The target was a DUF722 domain-containing protein from Eubacteriales.

Target sequence: MINEEVKEIEKALYKYSEISTKINFINKEIEILKNEYEGCRGITYNEKESATNKFNSSVENEVIYRERELLRLNRELNRVNRFKNIMELCINNLYGADKRVIELRYLTKEKLTWNQIATRVSYSEDYCRKNIRARAINKIIIFLKNSNLNIYKYI

Starting antibody Fv, numbered sequentially along each chain: VH: QVQLVQSGAEVKKPGSSVKVSCKASGYTFTDYAINWVRQAPGQGLEWMGRINPEIGSADYNGKFKGRVTITADKSTSTAYMELSSLRSEDTAVYYCARWDIYRDALDYWGQGTLVTVSS VL: DIVMTQTPLSLPVTPGEPASISCRSSKSLRDPIGDNALYWYLQKPGQSPQLLIYQASNRFSGVPDRFSGSGSGTDFTLKISRVEAEDVGVYYCAQSLELPITFGGGTKVEIK

Modelled complex:
């Protein structure tokens, strides 16, 4: 449905505004897991045989868990970066007032009100919200279709 | 080259009107709003209003209380500012200036038009 | 309306020395996206104003790097690292956060 595509692009635009925070969070989680792994390498193996068998199995499980989590986090980081790159291609396909309205409304954590946007681009508030917004989003939809890019799997 | 070329100096009597023109060249006229700013002798700058030439909509400084009318002619790439019911305190240099939506600034200015209001 | 206050009103300078101009707004000029809607213009004698600095700190095309802008919120500064004879004129700060666009009262820079 065309209205559903518009709503999905708006969701993607809002998600893009938070992308740097999400990337930073993922990178910090990766750093934490790497530091914990290096901490585990300081464990000595001079404990008794019964404790040694259980202790070695526990250490092996911790290493396997951290390696799986690092892989999961790196996959997530790659997905987030691909989403970011696709959105930037969409935005860079816009120009003039279309691009400026999208940037000011959707692409920051703290979005401008329609009145503030109208002041900056010298249009009326209603024209920005009703005409420019719709026109710009439709250009993004057409661009994604013509480029065979699927943004929806990253939303 | 972006250029804004304004009409020549005018001498007017109180109570009359003046219409200053601003002809744009070197860019797509409808992509940029035209703003009007005046400067009384020895004084600072005062924003009067602006026109969006694409849609013909204007915004005004309320201090002029409907005495200012700003228009644009797409076919000649020319903006106009008309100030009515002139008073001696309206003696000023009137500038047009182009609005850049990416820098949020008046990036290029006309040469100015002196309007003298005297009895 | 946002009131813009400039100091000093007059600034005589010796060529080759630095100059500094202050601009203060009655309201924060920081917008939600982090830009400061503060601008610096120079009006040389007998000329129209020309844009120097946009969004508080960015030099407009062709503006020498001896000009720099700084500040955030309500307090802003324009600096000229080494004043040249061609830098004489009246400097205006301006805000474009809200209509009407408003200007500071100006700072006249002269060579003494």
């Amino acid at each position: 449905m065309i209205n559903e595509e518009v709503k999905e692009i708006e969701k993607a635009l809002y998600k893009y505004s938070e992308i740097s925070t999400k990337i930073n969070f993922i990178n910090k989680e990766i750093e934490i897991l790497k530091n914990e792994y290096e901490g585990c390498r300081g464990i000595t193996y001079n404990e008794k045989e019964s404790a040694t068998n259980k202790f070695n199995s526990s250490v092996e499980n911790e290493v396997i868990y951290r390696e799986r989590e690092l892989l999961r986090l790196n996959r997530e980081l790659n997905r987030v970066n691909r989403f970011k790159n696709i959105m930037e291609l969409c935005i860079n396909n816009l120009y003039g007032a279309d691009k400026r309205v999208i940037e000011l409304r959707y692409l920051t954590k703290e979005k401008l009100t329609w009145n503030q946007i109208a002041t900056r681009v010298s249009y009326s508030e209603d024209y920005c919200r009703k005409n420019i917004r719709a026109r710009a989003i439709n250009k993004i939809i057409i661009f994604l279709k013509n480029s065979n890019l699927n943004i929806y799997k990253y939303i | 080259q972006v250029q804004l070329v304004q009409s020549g100096a005018e001498v007017k009597k109180p109570g009359s009107s003046v219409k200053v023109s601003c002809k744009a060249s070197g860019y797509t006229f409808t992509d940029y709003a035209i703003n009007w700013v005046r400067q009384a002798p020895g004084q600072g700058l005062e924003w009067m209003g602006r026109i969006n030439p694409e849609i013909g909509s204007a915004d005004y400084n309320g201090k002029f209380k409907g005495r200012v009318t700003i228009t644009a002619d797409k076919s000649t790439s020319t903006a106009y500012m008309e100030l009515s019911s002139l008073r001696s305190e309206d003696t000023a240099v009137y500038y047009c200036a182009r609005w850049d939506i990416y820098r949020d600034a008046l990036d290029y200015w006309g040469q100015g038009t002196l309007v003298t209001v005297s009895s | 309306d946002i009131v813009m206050t400039q100091t000093p009103l007059s600034l005589p300078v010796t060529p080759g020395e630095p100059a500094s101009i202050s601009c203060r707004s009655s309201k924060s000029l920081r917008d939600p996206i982090g830009d400061n809607a503060l601008y610096w213009y120079l009006q040389k004698p007998g000329q129209s104003p020309q844009l120097l600095i946009y969004q508080a700190s960015n030099r407009f095309s062709g503006v020498p790097d001896r000009f720099s802008g700084s500040g955030s919120g309500t307090d802003f500064t324009l600096k000229i690292s080494r004043v040249e004879a061609e830098d004489v004129g009246v400097y205006y700060c301006a805000q474009s956060l809200e209509l009407p666009i408003t200007f500071g009262g100006g700072t006249k820079v002269e060579i003494k």

All structures and outcomes here are computed predictions, and none has been checked by experiment.

The first step paired heavy Y102L with light L99N, and predicted affinity fell sharply. Heavy Tyr102, in CDR-H3, had hydrogen-bonded to the backbone of target Gly96 and rested against target Arg100, while light Leu99, in CDR-L3, had covered target Thr119. The variant could not be placed reliably, so either the lost aromatic ring or the more polar light-chain residue may have been responsible.

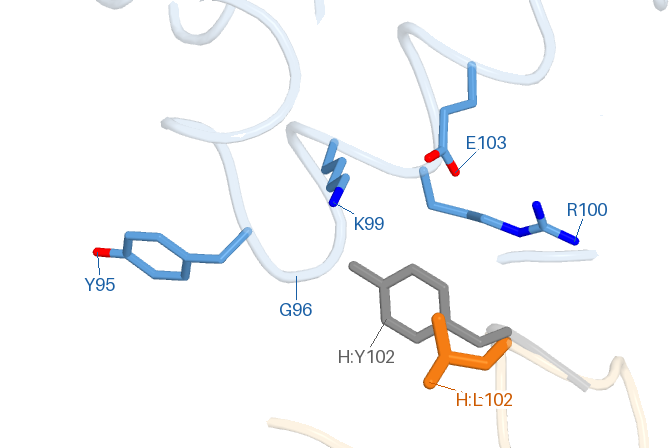
Heavy Y102L overlaid on the earlier pose near target Gly96 and Arg100, with the old side chain gray, the new one orange and target residues blue. Here and below, any dashes link polar atoms that lie close in one sampled model; the discussion ignores those that don't recur across predictions.

Heavy R50Y and N52F, both in CDR-H2, were predicted to be very harmful. Heavy Arg50 had hydrogen-bonded to target Ser122 and the backbone of target Thr119, and heavy Asn52 to the Ser122 backbone. No dependable binding mode emerged, plausibly because bulky rings could not reproduce this polar network.

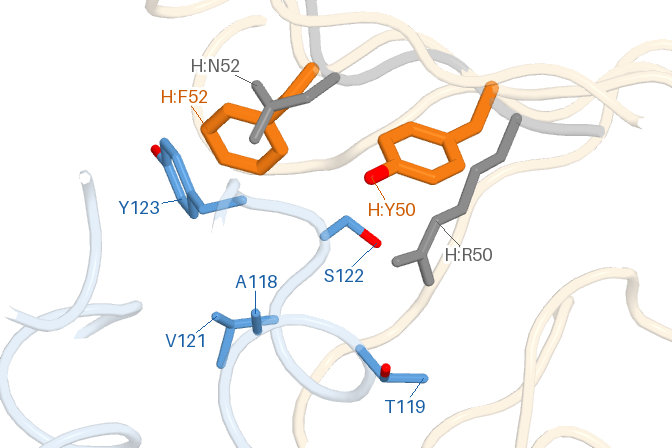
Heavy R50Y and N52F beside target Thr119, Ser122 and Tyr123.

Light I33L with light L97Q left predicted affinity about level, and the starting design remained the reference. In CDR-L1, light Leu33 kept isoleucine's contact with target Thr108 and added target Leu112, while light Pro32 reached target Gln116. Light residue 97 only grazed target Thr119 in either form.

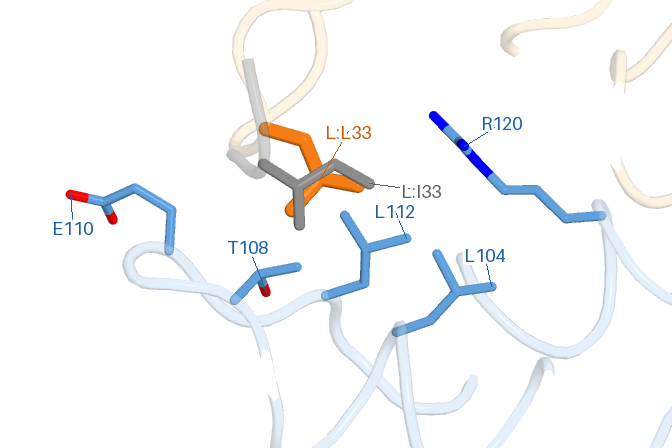
Light I33L near target Thr108 and Leu112.

With heavy Y102W and light I33R, the modelled interface improved, and this variant became the reference. Heavy Trp102 gave up the hydrogen bond to target Gly96 but lay across target Gly96, Lys99 and Arg100, with a backbone hydrogen bond to Arg100. Light Arg33 extended the Thr108 contact to target Leu104 and Leu112. Broader coverage may have outweighed both its positive charge near target Arg100 and Arg120 and the loss of heavy Ile101's contact with target Ala97. Neither substitution was tested alone.

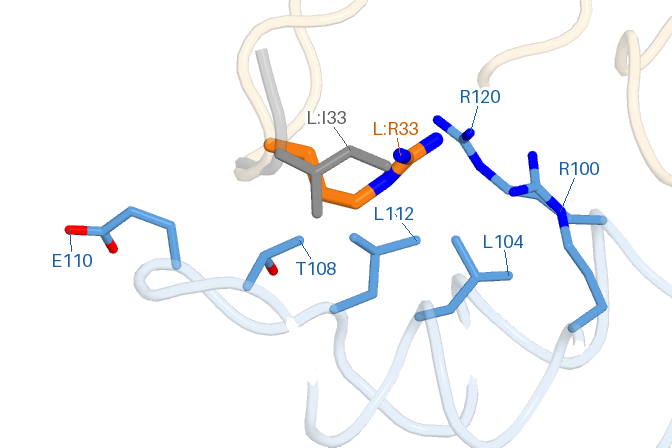
Light I33R among target Arg100, Leu104, Thr108, Leu112 and Arg120.

The next step, light R33Y with light L99M, underperformed badly in silico. It replaced the flexible arginine lying along target Leu104, Thr108 and Leu112 with a rigid ring, and the branched leucine at target Thr119 with an unbranched chain. The pose was too uncertain to show which mattered.

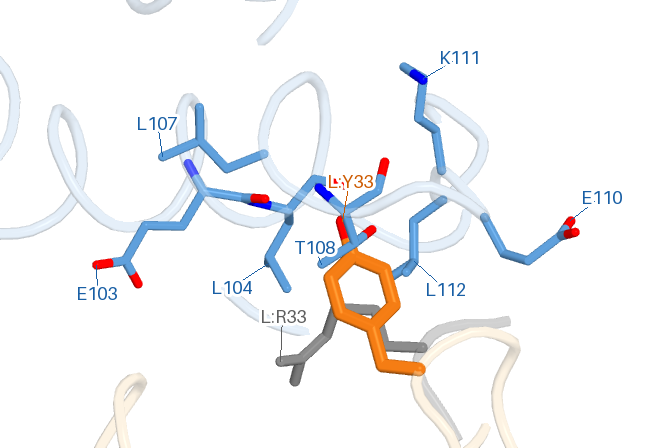
Light R33Y overlaid on the earlier pose near target Leu104, Thr108 and Leu112.

Predicted affinity dropped steeply with heavy N52D and light L99F, and no trustworthy pose was found. Aspartate lacks the amide donor with which heavy Asn52 could bond to the backbone of target Ser122, and phenylalanine may have been too large beside target Thr119. Either could explain the result.

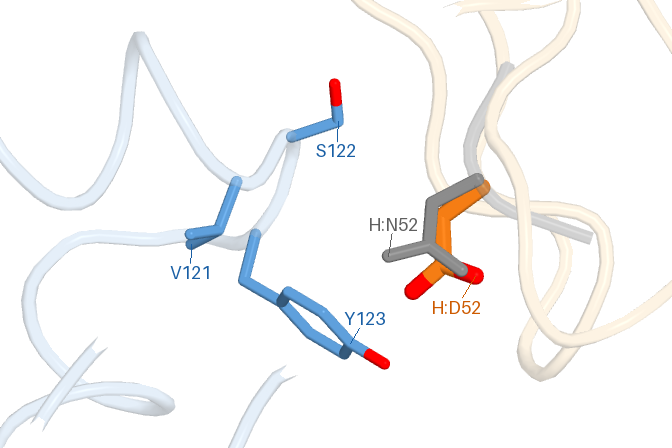
Heavy N52D overlaid on the earlier pose beside target Val121, Ser122 and Tyr123.

Heavy I55V and S57H together were predicted to boost binding, and both were carried forward. The smaller heavy Val55 still touched target Tyr123 and Tyr127. Heavy Ser57 had only brushed target Ser122, whereas histidine lay against target Tyr123 and Ser124. The ring's wider reach over this loop was a likely contributor, although the valine's share was not separated.

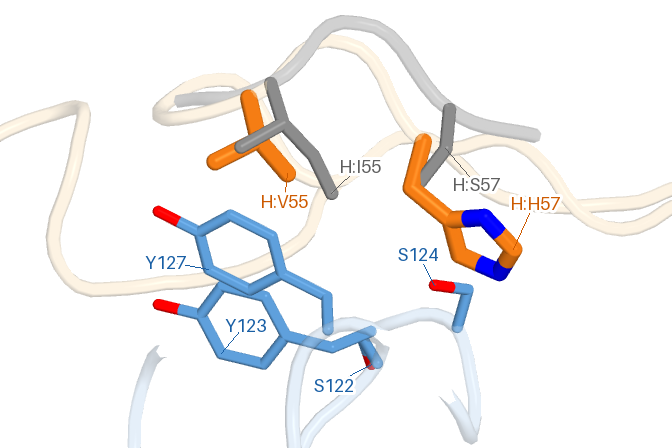
Heavy I55V and S57H beside target Ser122, Tyr123, Ser124 and Tyr127.

Light R33Q with light L99S made the modelled interface deteriorate severely. Light Gln33 lost target Leu104 but retained target Thr108 and Leu112, and replaced a like-charge encounter with a hydrogen bond to target Arg120. Light Ser99 made no lasting contact, leaving target Thr119 without its leucine partner. Every variant lacking light Leu99 had fared very poorly, which implicated that position, though it never changed alone.

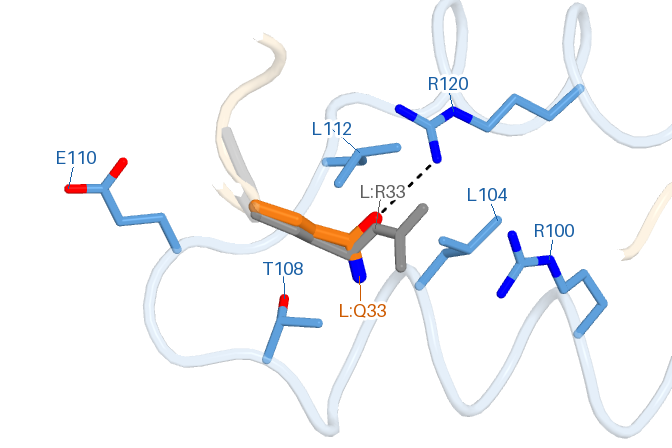
Light R33Q near target Leu104, Thr108, Leu112 and Arg120.

Heavy E54D combined with light A37L outperformed the reference in silico and replaced it. The shorter heavy Asp54 kept the hydrogen bond and close contact with target Tyr123 but lost a salt bridge to target Arg135. In CDR-L1, light Ala37 had made no consistent contact, whereas leucine settled against target Arg120 as light Asp31 ceased to pack there while keeping its salt bridge. Nonpolar cover for the arginine's long side chain may have provided the gain.

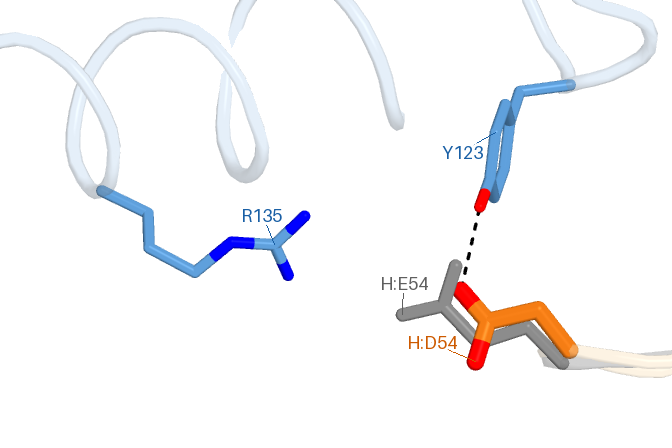
Heavy E54D with target Tyr123 and Arg135.

Heavy I101E and light P32K were predicted to diminish binding. Heavy Glu101 preserved the backbone hydrogen bond and contact with target Arg100, but lost target Val121 and formed no salt bridge. Light Lys32 still met target Glu110 and Leu112 but not Gln116. A new hydrogen bond from heavy Asn52 to the target Val121 backbone evidently did not compensate, and these sites may suit nonpolar side chains better than charged ones.

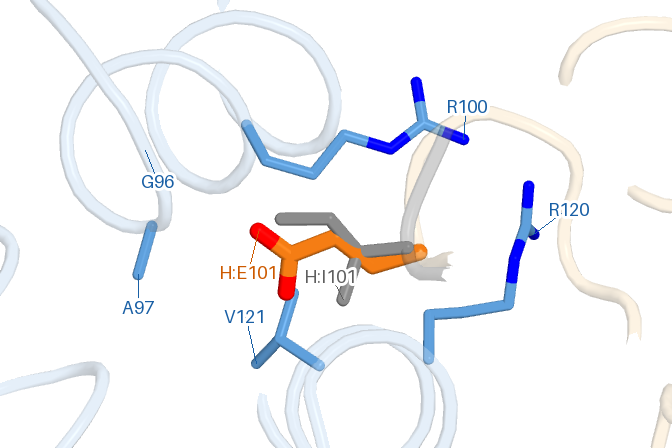
Heavy I101E near target Arg100, Arg120 and Val121.

Heavy H57Y with light L97I was predicted to be harmless but no better, so the reference stood. Heavy Tyr57 added target Ser122 to histidine's contacts with Tyr123 and Ser124, suggesting that a different ring could serve. Light Ile97, like leucine, stayed at the fringe of target Thr119.

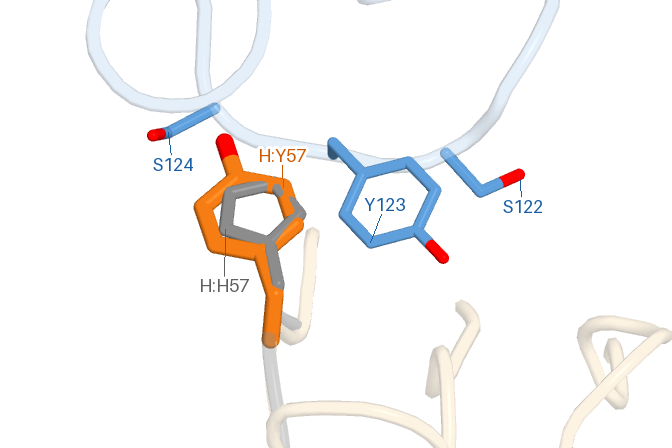
Heavy H57Y beside target Ser122, Tyr123 and Ser124.

Predicted affinity scarcely moved with heavy V55E and light P32A, and neither was kept. Heavy Glu55 retained target Tyr123 and Tyr127 and gained hydrogen bonds to the side chain and backbone of target Ser124. Light Ala32 touched only target Glu110, losing Leu112 and Gln116. The effects may have cancelled, or both may have been small.

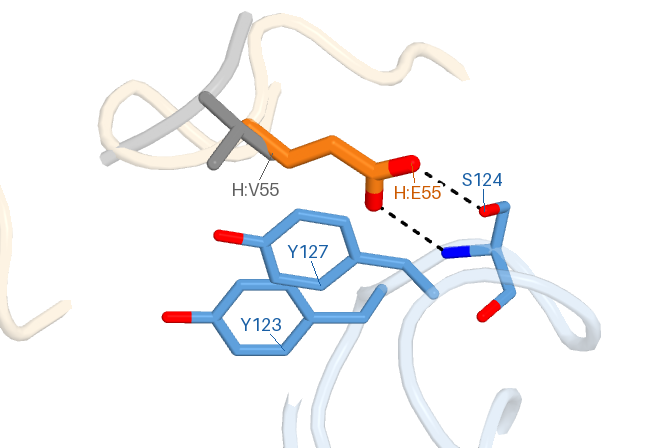
Heavy V55E with target Tyr123, Ser124 and Tyr127.

The pairing of heavy V55L and light P32L underperformed in silico. Heavy Leu55 met the same target tyrosines as valine, while light Leu32 kept target Leu112 but lost Glu110 and Gln116. Light Asp31 gained contact with target Leu112, and heavy Asn52 bonded to the target Val121 backbone. Since alanine had been tolerated at light 32 and lysine had accompanied a decline, extra bulk there was a possible cause.

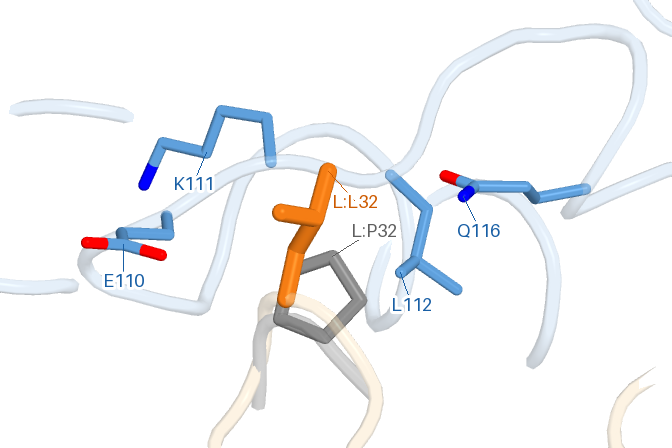
Light P32L near target Glu110, Leu112 and Gln116.

Heavy R50L and light R33N left the modelled interface about as good as before and were not adopted. Heavy Leu50 still touched target Ser122, now joined by heavy His57, but the hydrogen bonds to target Thr119 and Ser122 were gone. Light Asn33 kept only target Thr108. Relief of repulsion from target Arg100 and Arg120 may have offset these losses, but the contacts did not settle this. Neither binder arginine appeared indispensable.

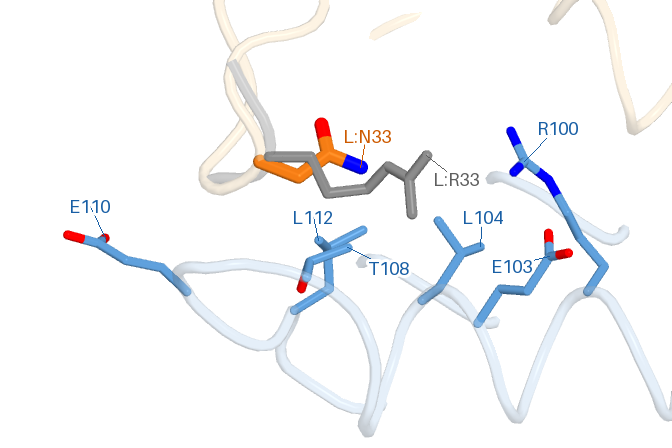
Light R33N near target Arg100, Leu104, Thr108 and Leu112.

Heavy H57F with light R30Q made little difference to predicted affinity, and the reference was unchanged. Like tyrosine, heavy Phe57 spanned target Ser122, Tyr123 and Ser124, so the ring seemed to matter more than its polar atoms. Light residue 30 had no persistent target contact before or after, and heavy Ile101 lost touch with target Val121.

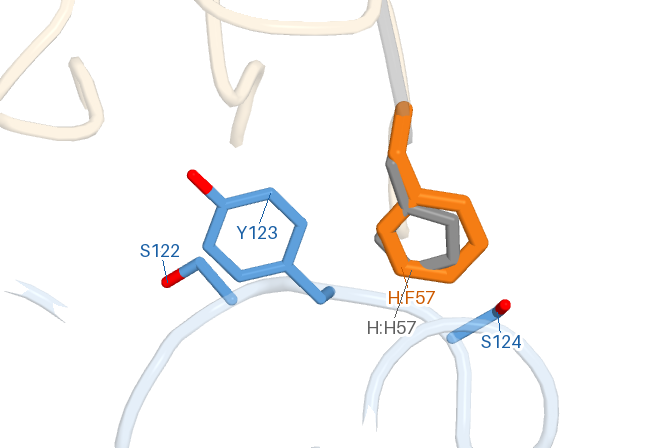
Heavy H57F beside target Ser122, Tyr123 and Ser124.

Heavy W102F with light P32A roughly matched the reference in silico without displacing it. Heavy Phe102 covered target Gly96, Lys99 and Arg100 as tryptophan had, with a backbone hydrogen bond to Arg100, and heavy Ile101 gained target Gly96 and Ala97. Light Ala32 again touched only target Glu110. A smaller aromatic ring therefore appeared adequate at heavy 102.

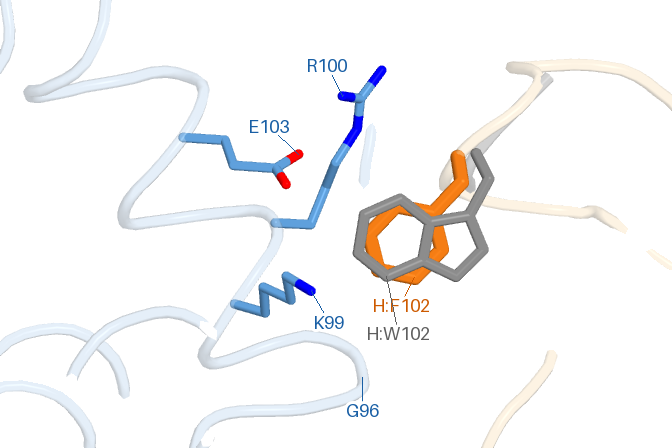
Heavy W102F against target Gly96, Lys99 and Arg100.

The best design overall carried heavy E54D, I55V, S57H and Y102W with light I33R and A37L. It far outperformed the starting design in silico, and its interface was modelled with confidence.

Final sequence: VH: QVQLVQSGAEVKKPGSSVKVSCKASGYTFTDYAINWVRQAPGQGLEWMGRINPDVGHADYNGKFKGRVTITADKSTSTAYMELSSLRSEDTAVYYCARWDIWRDALDYWGQGTLVTVSS VL: DIVMTQTPLSLPVTPGEPASISCRSSKSLRDPRGDNLLYWYLQKPGQSPQLLIYQASNRFSGVPDRFSGSGSGTDFTLKISRVEAEDVGVYYCAQSLELPITFGGGTKVEIK

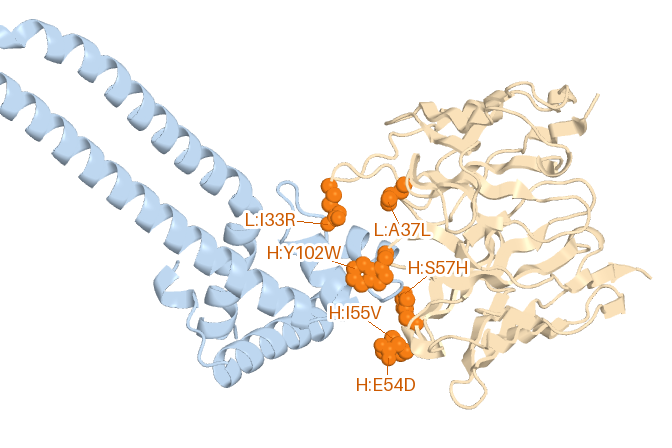
The whole final complex, with the target pale blue, the binder pale orange and side chains that differ from the start as orange spheres.

The predictions favored a binder that met target Arg100 and Arg120 with both charge and nonpolar cover. Heavy Asp104 formed salt bridges to both, light Asp31 paired with Arg120, and heavy Trp99 bonded to the Arg120 backbone, although none of these was varied. Around them, the preferred side chains were an aromatic at heavy 102, isoleucine at heavy 101 and leucine at light 37. Leucine at light 99, against target Thr119, looked the most important to preserve.

Along target Ser122 to Tyr127, the models favored asparagine at heavy 52, a short hydrogen-bond acceptor at heavy 54, valine or glutamate at heavy 55 and a ring at heavy 57. Near target Glu110 and Leu112, they favored proline or alanine at light 32, while light 33 accepted several nonaromatic side chains. Light 30 and 97 offered little.

Because substitutions always came in pairs, the cautions remained inferences. The predictions argued against replacing light Leu99 or heavy Asn52, removing the ring at heavy 102, placing a charge at heavy 101, enlarging light 32, and putting aromatics at heavy 50 or light 33.